# Side-chain replacements in a minibinder for a PPOX class F420-dependent enzyme

The target is a PPOX class F420-dependent enzyme from a Gammaproteobacteria bacterium.

Target sequence: MLLPNEKYLSLRTFRKSGAGVDTPVWFASDYNKKLYIFSAGNAGKIKRLRNSSKSEVTRCDFKGGSLGKWLNCQAFLVEDPAEAERAHSLLISKYGWSMLLTDILSKITGRFPRRIYIRVEL

Starting binder sequence: NLLEKLKILKKIFLEFVEEYLEAALSDNGEVDFEQNFASFVLSFKELIKDVDNKEEIKILFDEFLEYYSELVDIVDEVEEIKEKNQ

Modelled complex:
């Protein structure tokens, strides 16, 4: 399993038409077959995941290039506050200072409360 | 040097603005400001990784915060336009 050690993933979610939309994301593994992603609540991937949990993931570089082999998965919006806090803690553990600064800036701009976490089940 | 780092930071900011606007204004564009902003933070971290001078870090950080504030303003304006055009 190489995905937990990767820095970025490309997350593919699907429009109703079946067309895939790929987005590079920060993620953290719980090392128990789940990956956690954070997203703006108004991002298109959130709407697509409300319609269908069907997803695919692969490694990517910072800009979404250097793709690996796509893996089929399912992704769900995290609704339980305790799970959201756990996801957040995993992201802090992985990205450290960068995640903390991101949180502070998100809070200052009023966007932190609207953030949504995503659970990817491999 | 500091001057070169300031030029690179401006370039990073302008690239993020361009990429955001292309995605936000295209029919099939995907926008996630939380991930975009996180990516801008990471780019800043990488830019200052080899800077040891605290005063230079502060100057770069202050400039970064100005650019971040401008990104937020741009995102807010675009989101308002999209809401009105629904």
């Amino acid at each position: 399993m190489l995905l937990p050690n990767e820095k970025y993933l490309s997350l593919r979610t699907f429009r109703k038409s079946g067309a895939g939309v790929d987005t590079p994301v920060w993620f953290a593994s719980d090392y128990n077959k789940k990956l956690y992603i954070f997203s703006a609540g108004n991002a298109g991937k959130i709407k697509r995941l409300r319609n269908s949990s069907k997803s695919e993931v692969t490694r990517c570089d910072f800009k979404g290039g250097s793709l690996g082999k796509w893996l089929n998965c399912q992704a769900f919006l995290v609704e339980d506050p305790a799970e959201a806090e756990r996801a957040h803690s995993l992201l802090i553990s992985k990205y450290g200072w960068s995640m903390l600064l991101t949180d502070i800036l998100s809070k200052i701009t009023g966007r932190f409360p609207r953030r949504i976490y995503i659970r990817v089940e491999l | 040097n500091l001057l070169e780092k300031l030029k690179i930071l401006k370039k990073i900011f302008l690239e993020f603005v361009e990429e955001y606007l292309e995605a936000a204004l295209s029919d099939n564009g995907e926008v996630d400001f939380e991930q975009n902003f996180a990516s801008f933070v990471l780019s800043f971290k990488e830019l200052i990784k080899d800077v040891d001078n605290k005063e230079e870090i502060k100057i770069l950080f202050d400039e970064f915060l100005e650019y971040y504030s401008e990104l937020v303003d741009i995102v807010d304006e675009v989101e308002e336009i999209k809401e009105k055009n629904q």

Every structure here, and every gain, loss or tie in binding, is a computational estimate rather than a measurement.

## L42I and S43K

Do L42I and S43K favour or disfavour binding? Prediction: they disfavour it relative to the starting design, our first template (the best design so far).

In the binder's second helix, L42 rests against the target's Y8, W26 and F62, while S43 only grazes F62. The variant cannot be placed reliably on the target. Isoleucine branches closer to the backbone and may fit this aromatic patch poorly, but the lysine could also be responsible.

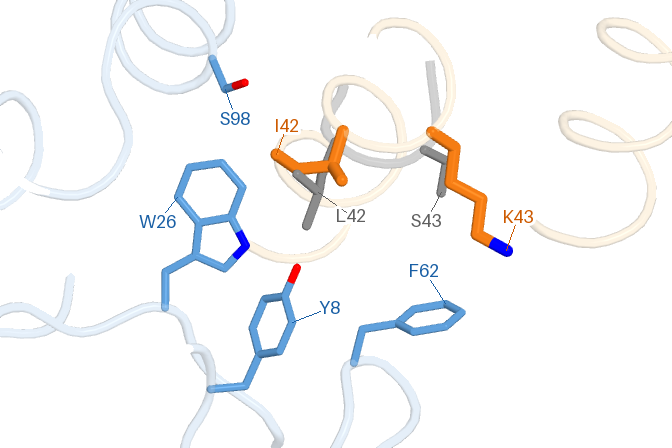
L42I and S43K near target Y8, W26 and F62, with old side chains in gray, new ones in orange and target residues in blue. Only one of the repeated predictions is pictured each time, with dashes for its possible hydrogen bonds; only those that persist from model to model count as bonds in the text.

## N28A

Does N28A do anything to binding at all? Prediction: not really, it is about neutral.

Binder loop residue N28 makes a backbone hydrogen bond with the target's R15, whereas alanine keeps no lasting contact. That bond apparently contributes little, and the template stays.

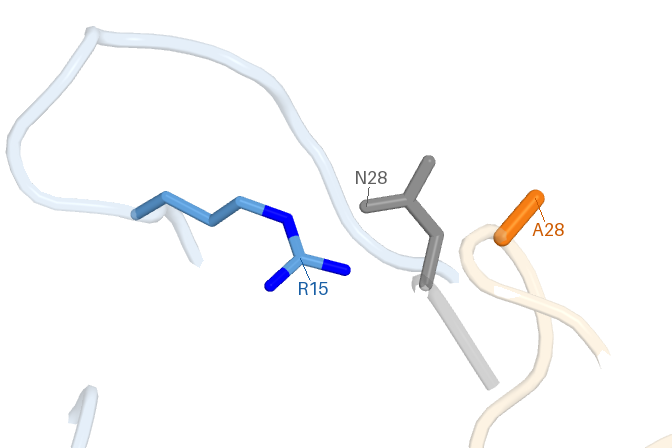
N28A beside target R15.

## S39L and F44V

How should the S39L and F44V variant rank against the template? Prediction: below it.

On the binder's second helix, S39 lies against target F62 and F44 brushes target W97. The variant has no dependable bound structure. Leucine adds bulk and valine removes an aromatic ring, but their effects cannot be separated.

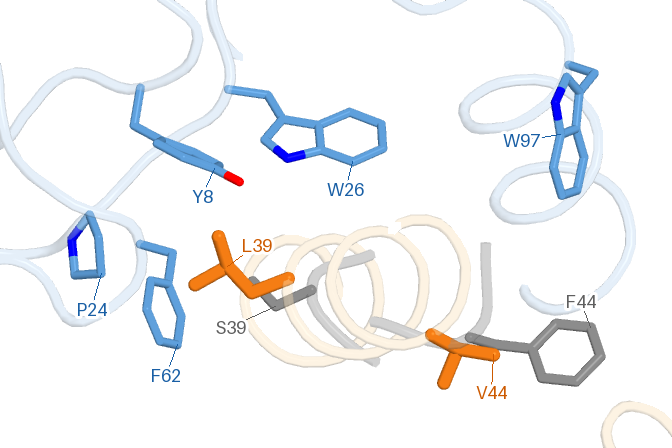
S39L and F44V with target Y8, W26, F62 and W97.

## F16H

Does F16H favour or disfavour binding? Prediction: it favours binding, and the variant becomes the template.

F16, in the binder's first helix, has no persistent partner on the target, but the smaller, more polar histidine settles against target F62. Elsewhere, binder S39 gains packing and a hydrogen bond with target Y8, and binder K45 bonds to the backbone of target Y95. Binder E19 loses its salt bridge to target K63. The benefit may come from this wider adjustment as much as from the histidine's own contact.

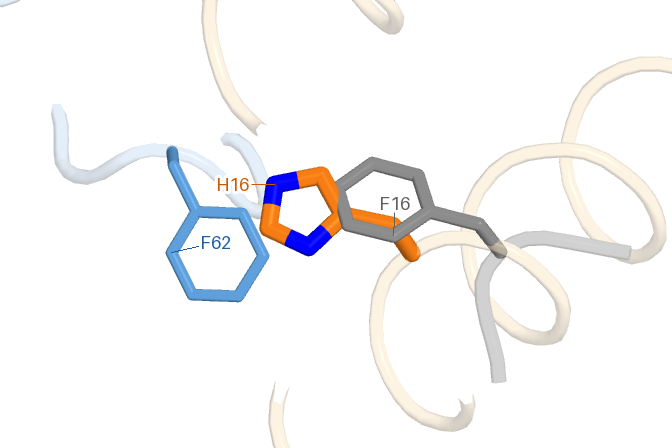
F16H beside target F62.

## E34V

Does E34V do anything to binding at all? Prediction: yes, it weakens it greatly.

E34, in the binder's second helix, lies along the target's F38, S39 and A40, hydrogen-bonds to S106 and forms a salt bridge with R115. Valine is short and uncharged, so it can supply neither polar interaction. No trustworthy complex emerges, suggesting that this glutamate is an anchor.

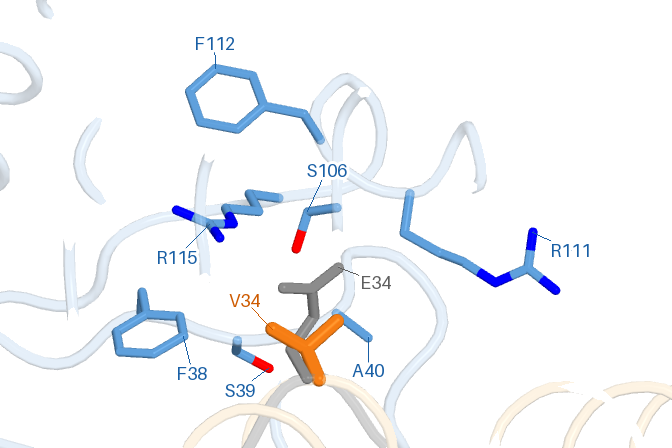
E34V among target F38, S39, A40, S106 and R115.

## N28D

How should the N28D variant rank against the template? Prediction: above it, so the replacement is carried forward.

In the current template, binder N28 only skims the target's R15 and V21. Aspartate is nearly the same shape, but its negative charge allows a salt bridge with R15. Since alanine made little difference here, the charge is the likely source of the gain.

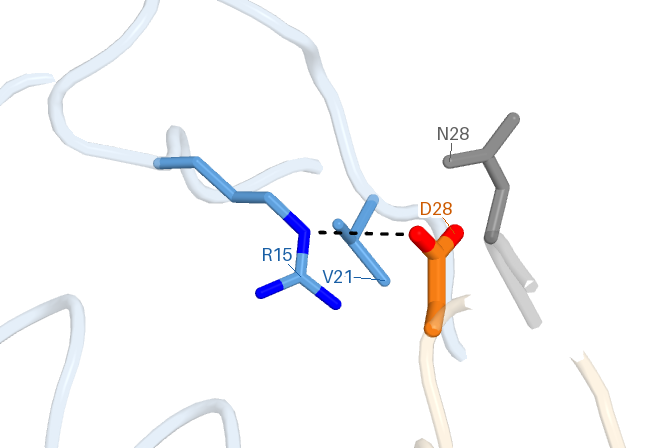
N28D near target R15 and V21.

## L42P and K45R

Do L42P and K45R favour or disfavour binding? Prediction: they strongly disfavour it.

Binder L42 touches target Y8 and W26, while binder K45 lies across target W97 and S98 and bonds to the backbone of Y95. The variant's position on the target is uncertain. Proline tends to disrupt helices, making it the natural suspect, although the bulkier arginine is not tested alone.

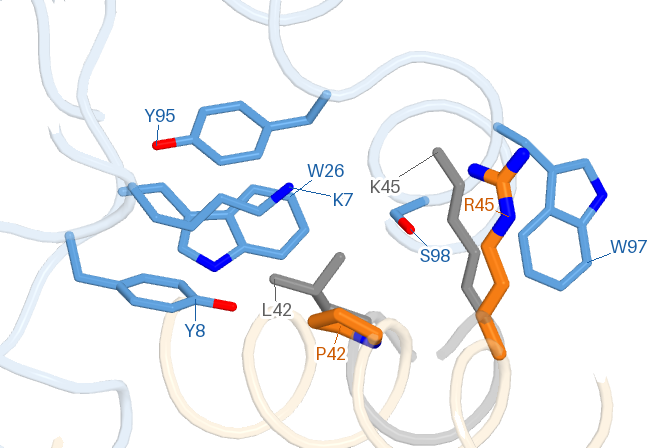
L42P and K45R with target Y8, W26, Y95, W97 and S98.

## A23R

Does A23R do anything to binding at all? Prediction: yes, it strengthens it, giving a new template.

A23, in the binder's first helix, makes no regular contact with the target. Arginine reaches across to hydrogen-bond with the backbone of target D22 and K63 and to lean on P24. Its length and multiple hydrogen-bond donors seem well suited to this exposed backbone.

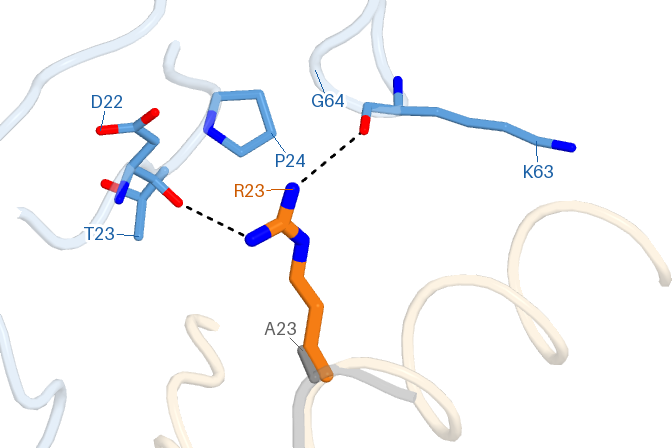
A23R with target D22, P24 and K63.

## A38Y

How should the A38Y variant rank against the template? Prediction: far below it.

A38, in the binder's second helix, nestles against target W26 and F38. With tyrosine, no convincing bound arrangement is found. A space that suits a methyl group probably cannot take a phenol ring without forcing the helix away.

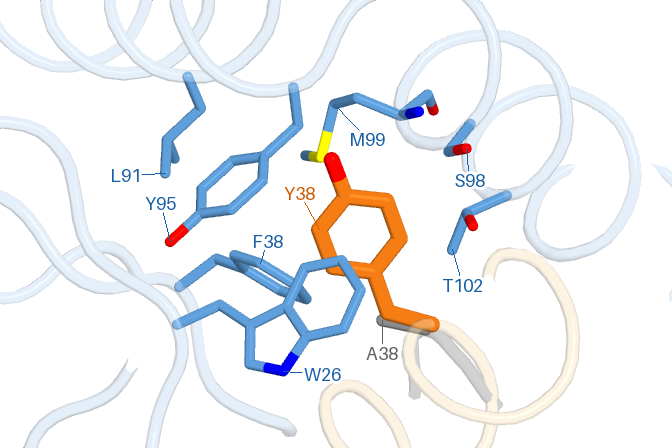
A38Y beside target W26 and F38.

## R23L and D62A

Do R23L and D62A favour or disfavour binding? Prediction: they disfavour it.

Leucine loses binder R23's hydrogen bonds to target D22 and K63, along with its contact with P24. Position 62, in the binder's third helix, stays clear of the target before and after. Losing the arginine is the likelier cause, consistent with A23R, though D62A could contribute.

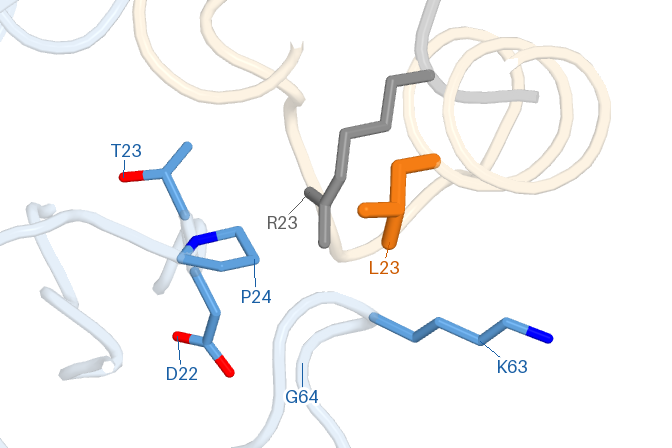
R23L with target D22, P24 and K63.

## S39I and Y68W

Do S39I and Y68W do anything to binding at all? Prediction: not really, they are roughly neutral together, and the template stays.

At binder position 39, isoleucine gives up the hydrogen bond to target Y8 but touches Y8, P24 and F62. In the third helix, tryptophan extends Y68's contact with target L105 to I108 and T109. Meanwhile, binder H16 loses target F62, and binder F37 loses target R111. The gains and losses may simply cancel.

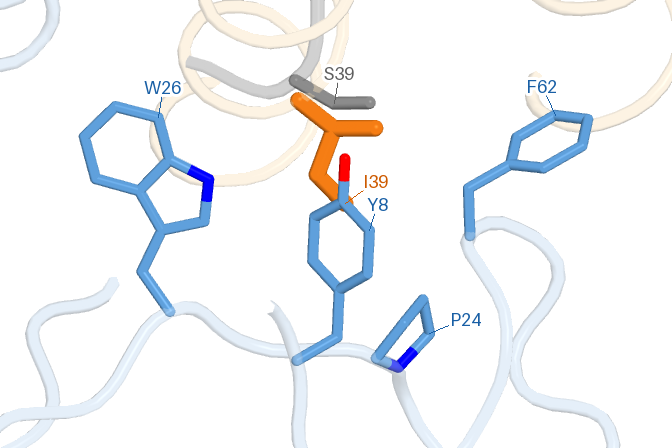
S39I near target Y8, P24 and F62.

## Y68K

How should the Y68K variant rank against the template? Prediction: well below it, by a large margin.

Lysine still touches target L105, as the tyrosine does. Binder F64 gains contact with target L101, but binder F33 and F37 lose target A40 and R111, respectively. A flexible, charged chain is probably a poor substitute for a ring on this hydrophobic helix face, which fits the tolerance of tryptophan in the previous variant.

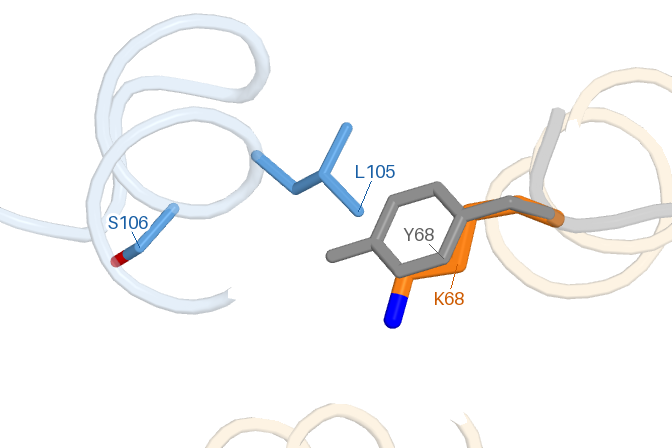
Y68K beside target L105 and S106.

## F37W and F64H

Do F37W and F64H favour or disfavour binding? Prediction: they disfavour it heavily.

At binder position 37, in the second helix, either ring lies against target R111. In the third helix, F64 covers target L105, whereas histidine only brushes L101. Lost hydrophobic packing is a plausible cause, but crowding by the tryptophan cannot be excluded.

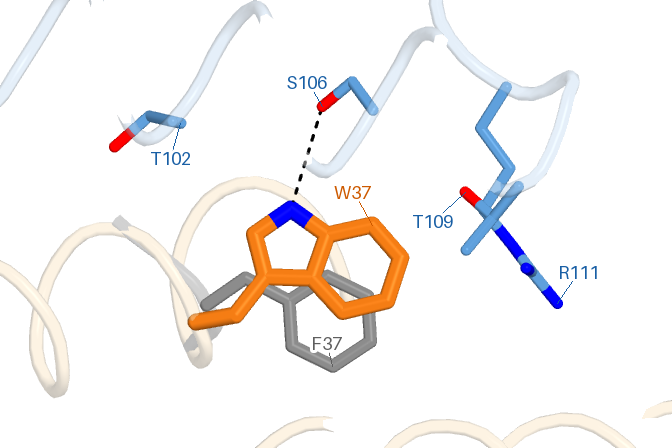
F37W near target T102, S106, T109 and R111.

## E34D and F37Y

Do E34D and F37Y do anything to binding at all? Prediction: yes, they weaken it sharply.

Aspartate at binder position 34 still touches target F38 and A40, but loses S39, the hydrogen bond to S106 and the salt bridge to R115. Tyrosine 37 keeps its contact with target R111, while binder F33 loses both A40 and R111. Together with E34V, this suggests that position 34 needs reach as well as charge, though F37Y may share the blame.

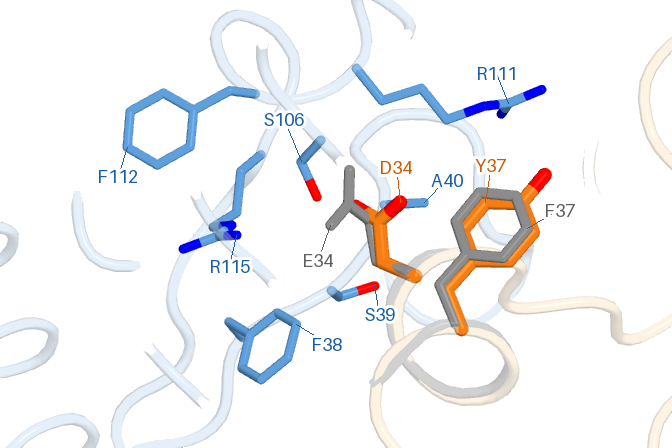
E34D and F37Y with target F38, A40, S106, R111 and R115.

## D27P and E63L

How should the D27P and E63L variant rank against the template? Prediction: above it, and both replacements are kept.

Binder loop residue D27 has no stable target contact, and proline only grazes target R15. Position 63, in the third helix, engages the target in neither form. Binder E30 actually loses its salt bridge to target K45, and binder A38 loses contact with target F38. The contacts do not explain the gain; a stiffer loop or steadier helix might.

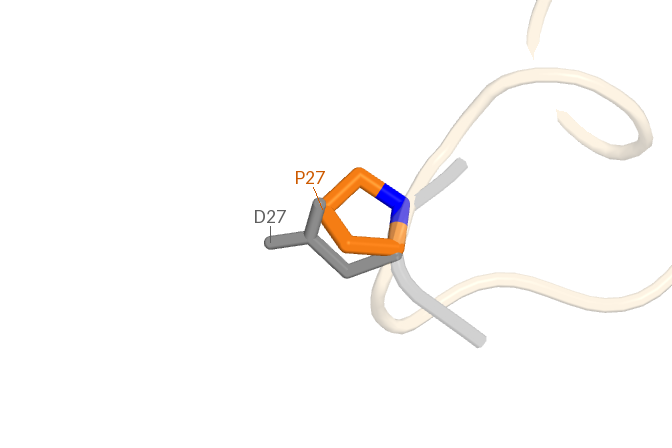
D27P, with no target residue close enough to be drawn.

## Q35M and L42Y

Do Q35M and L42Y favour or disfavour binding? Prediction: they disfavour it.

In the binder's second helix, Q35 hydrogen-bonds to the backbone of target W26 and F38. Methionine touches V25, W26 and F38 but loses those bonds. Tyrosine 42 keeps target W26 and trades Y95 for K7 and S98, while binder E19 and S39 gain contact with target F62. The added packing may not repay the lost hydrogen bonds, though either replacement could be at fault.

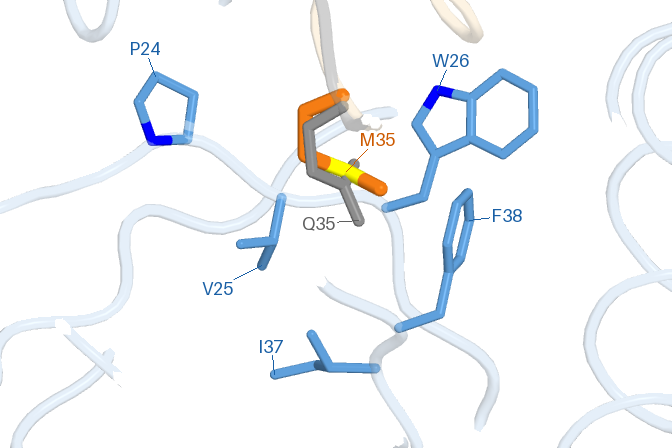
Q35M among target V25, W26 and F38.

## E4K and F33S

Do E4K and F33S do anything to binding at all? Prediction: yes, they strengthen it, and both are carried forward.

Position 4, in the binder's first helix, stays away from the target. In the second helix, F33 lies against target A40, N42 and R111, whereas serine hydrogen-bonds to R111. Binder E79 regains a salt bridge with that arginine, and binder A38 meets target F38 again. Removing the ring may give R111 better access to polar partners, but an effect of E4K remains possible.

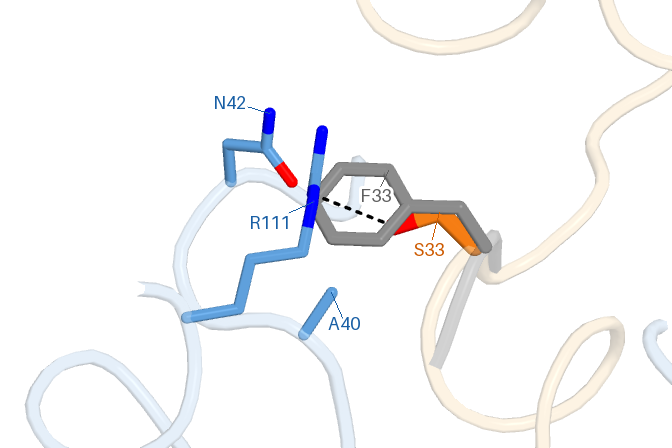
F33S with target A40, N42 and R111.

## The final design

The last variant is the best overall, combining E4K, F16H, A23R, D27P, N28D, F33S and E63L. It has a confidently modelled interface and is predicted to bind far better than the starting design.

Final binder sequence: NLLKKLKILKKIFLEHVEEYLERALSPDGEVDSEQNFASFVLSFKELIKDVDNKEEIKILFDLFLEYYSELVDIVDEVEEIKEKNQ

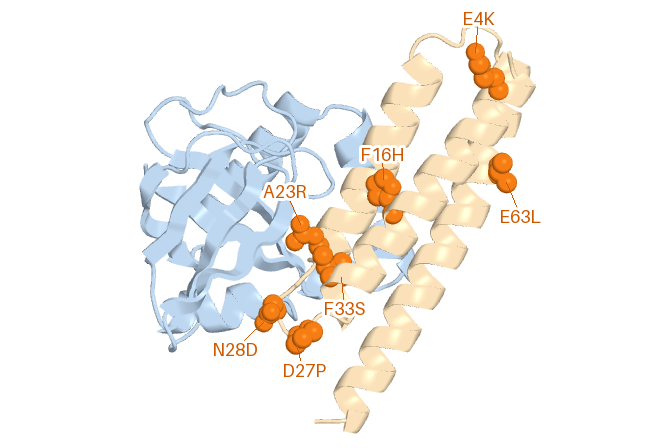
The whole final complex, with the target in pale blue, the binder in pale orange and side chains that differ from the start as orange spheres.

## What this target wants from a binder

The predictions favour keeping the centre of the binder's second helix intact. Position 34 wants a glutamate, long enough to reach target S106 and R115, and position 38 wants a small side chain against target W26 and F38. Q35, which bonds to the target backbone, and L42, on the aromatic patch, also look worth keeping, although both were changed only in pairs.

On the third helix, the models favour hydrophobic rings facing target L101 and L105, with the clearest evidence at binder position 68. Binder E30, D32, D76 and E79, never varied, supply negative charges for target R48, K45 and R111.

The predicted gains come from around this core: histidine at binder position 16 against target F62, arginine at 23 reaching the target backbone, and aspartate at 28, although its salt bridge to target R15 does not persist in the final model. Serine at 33 and proline at 27 belong to favourable pairs, so their individual value is unknown.

The predictions argue against shortening or neutralising binder E34, putting a large ring at 38, placing lysine at 68, and probably introducing proline within the second helix. Extra hydrophobic contact brings no predicted gain in the variants that give up hydrogen bonds to obtain it.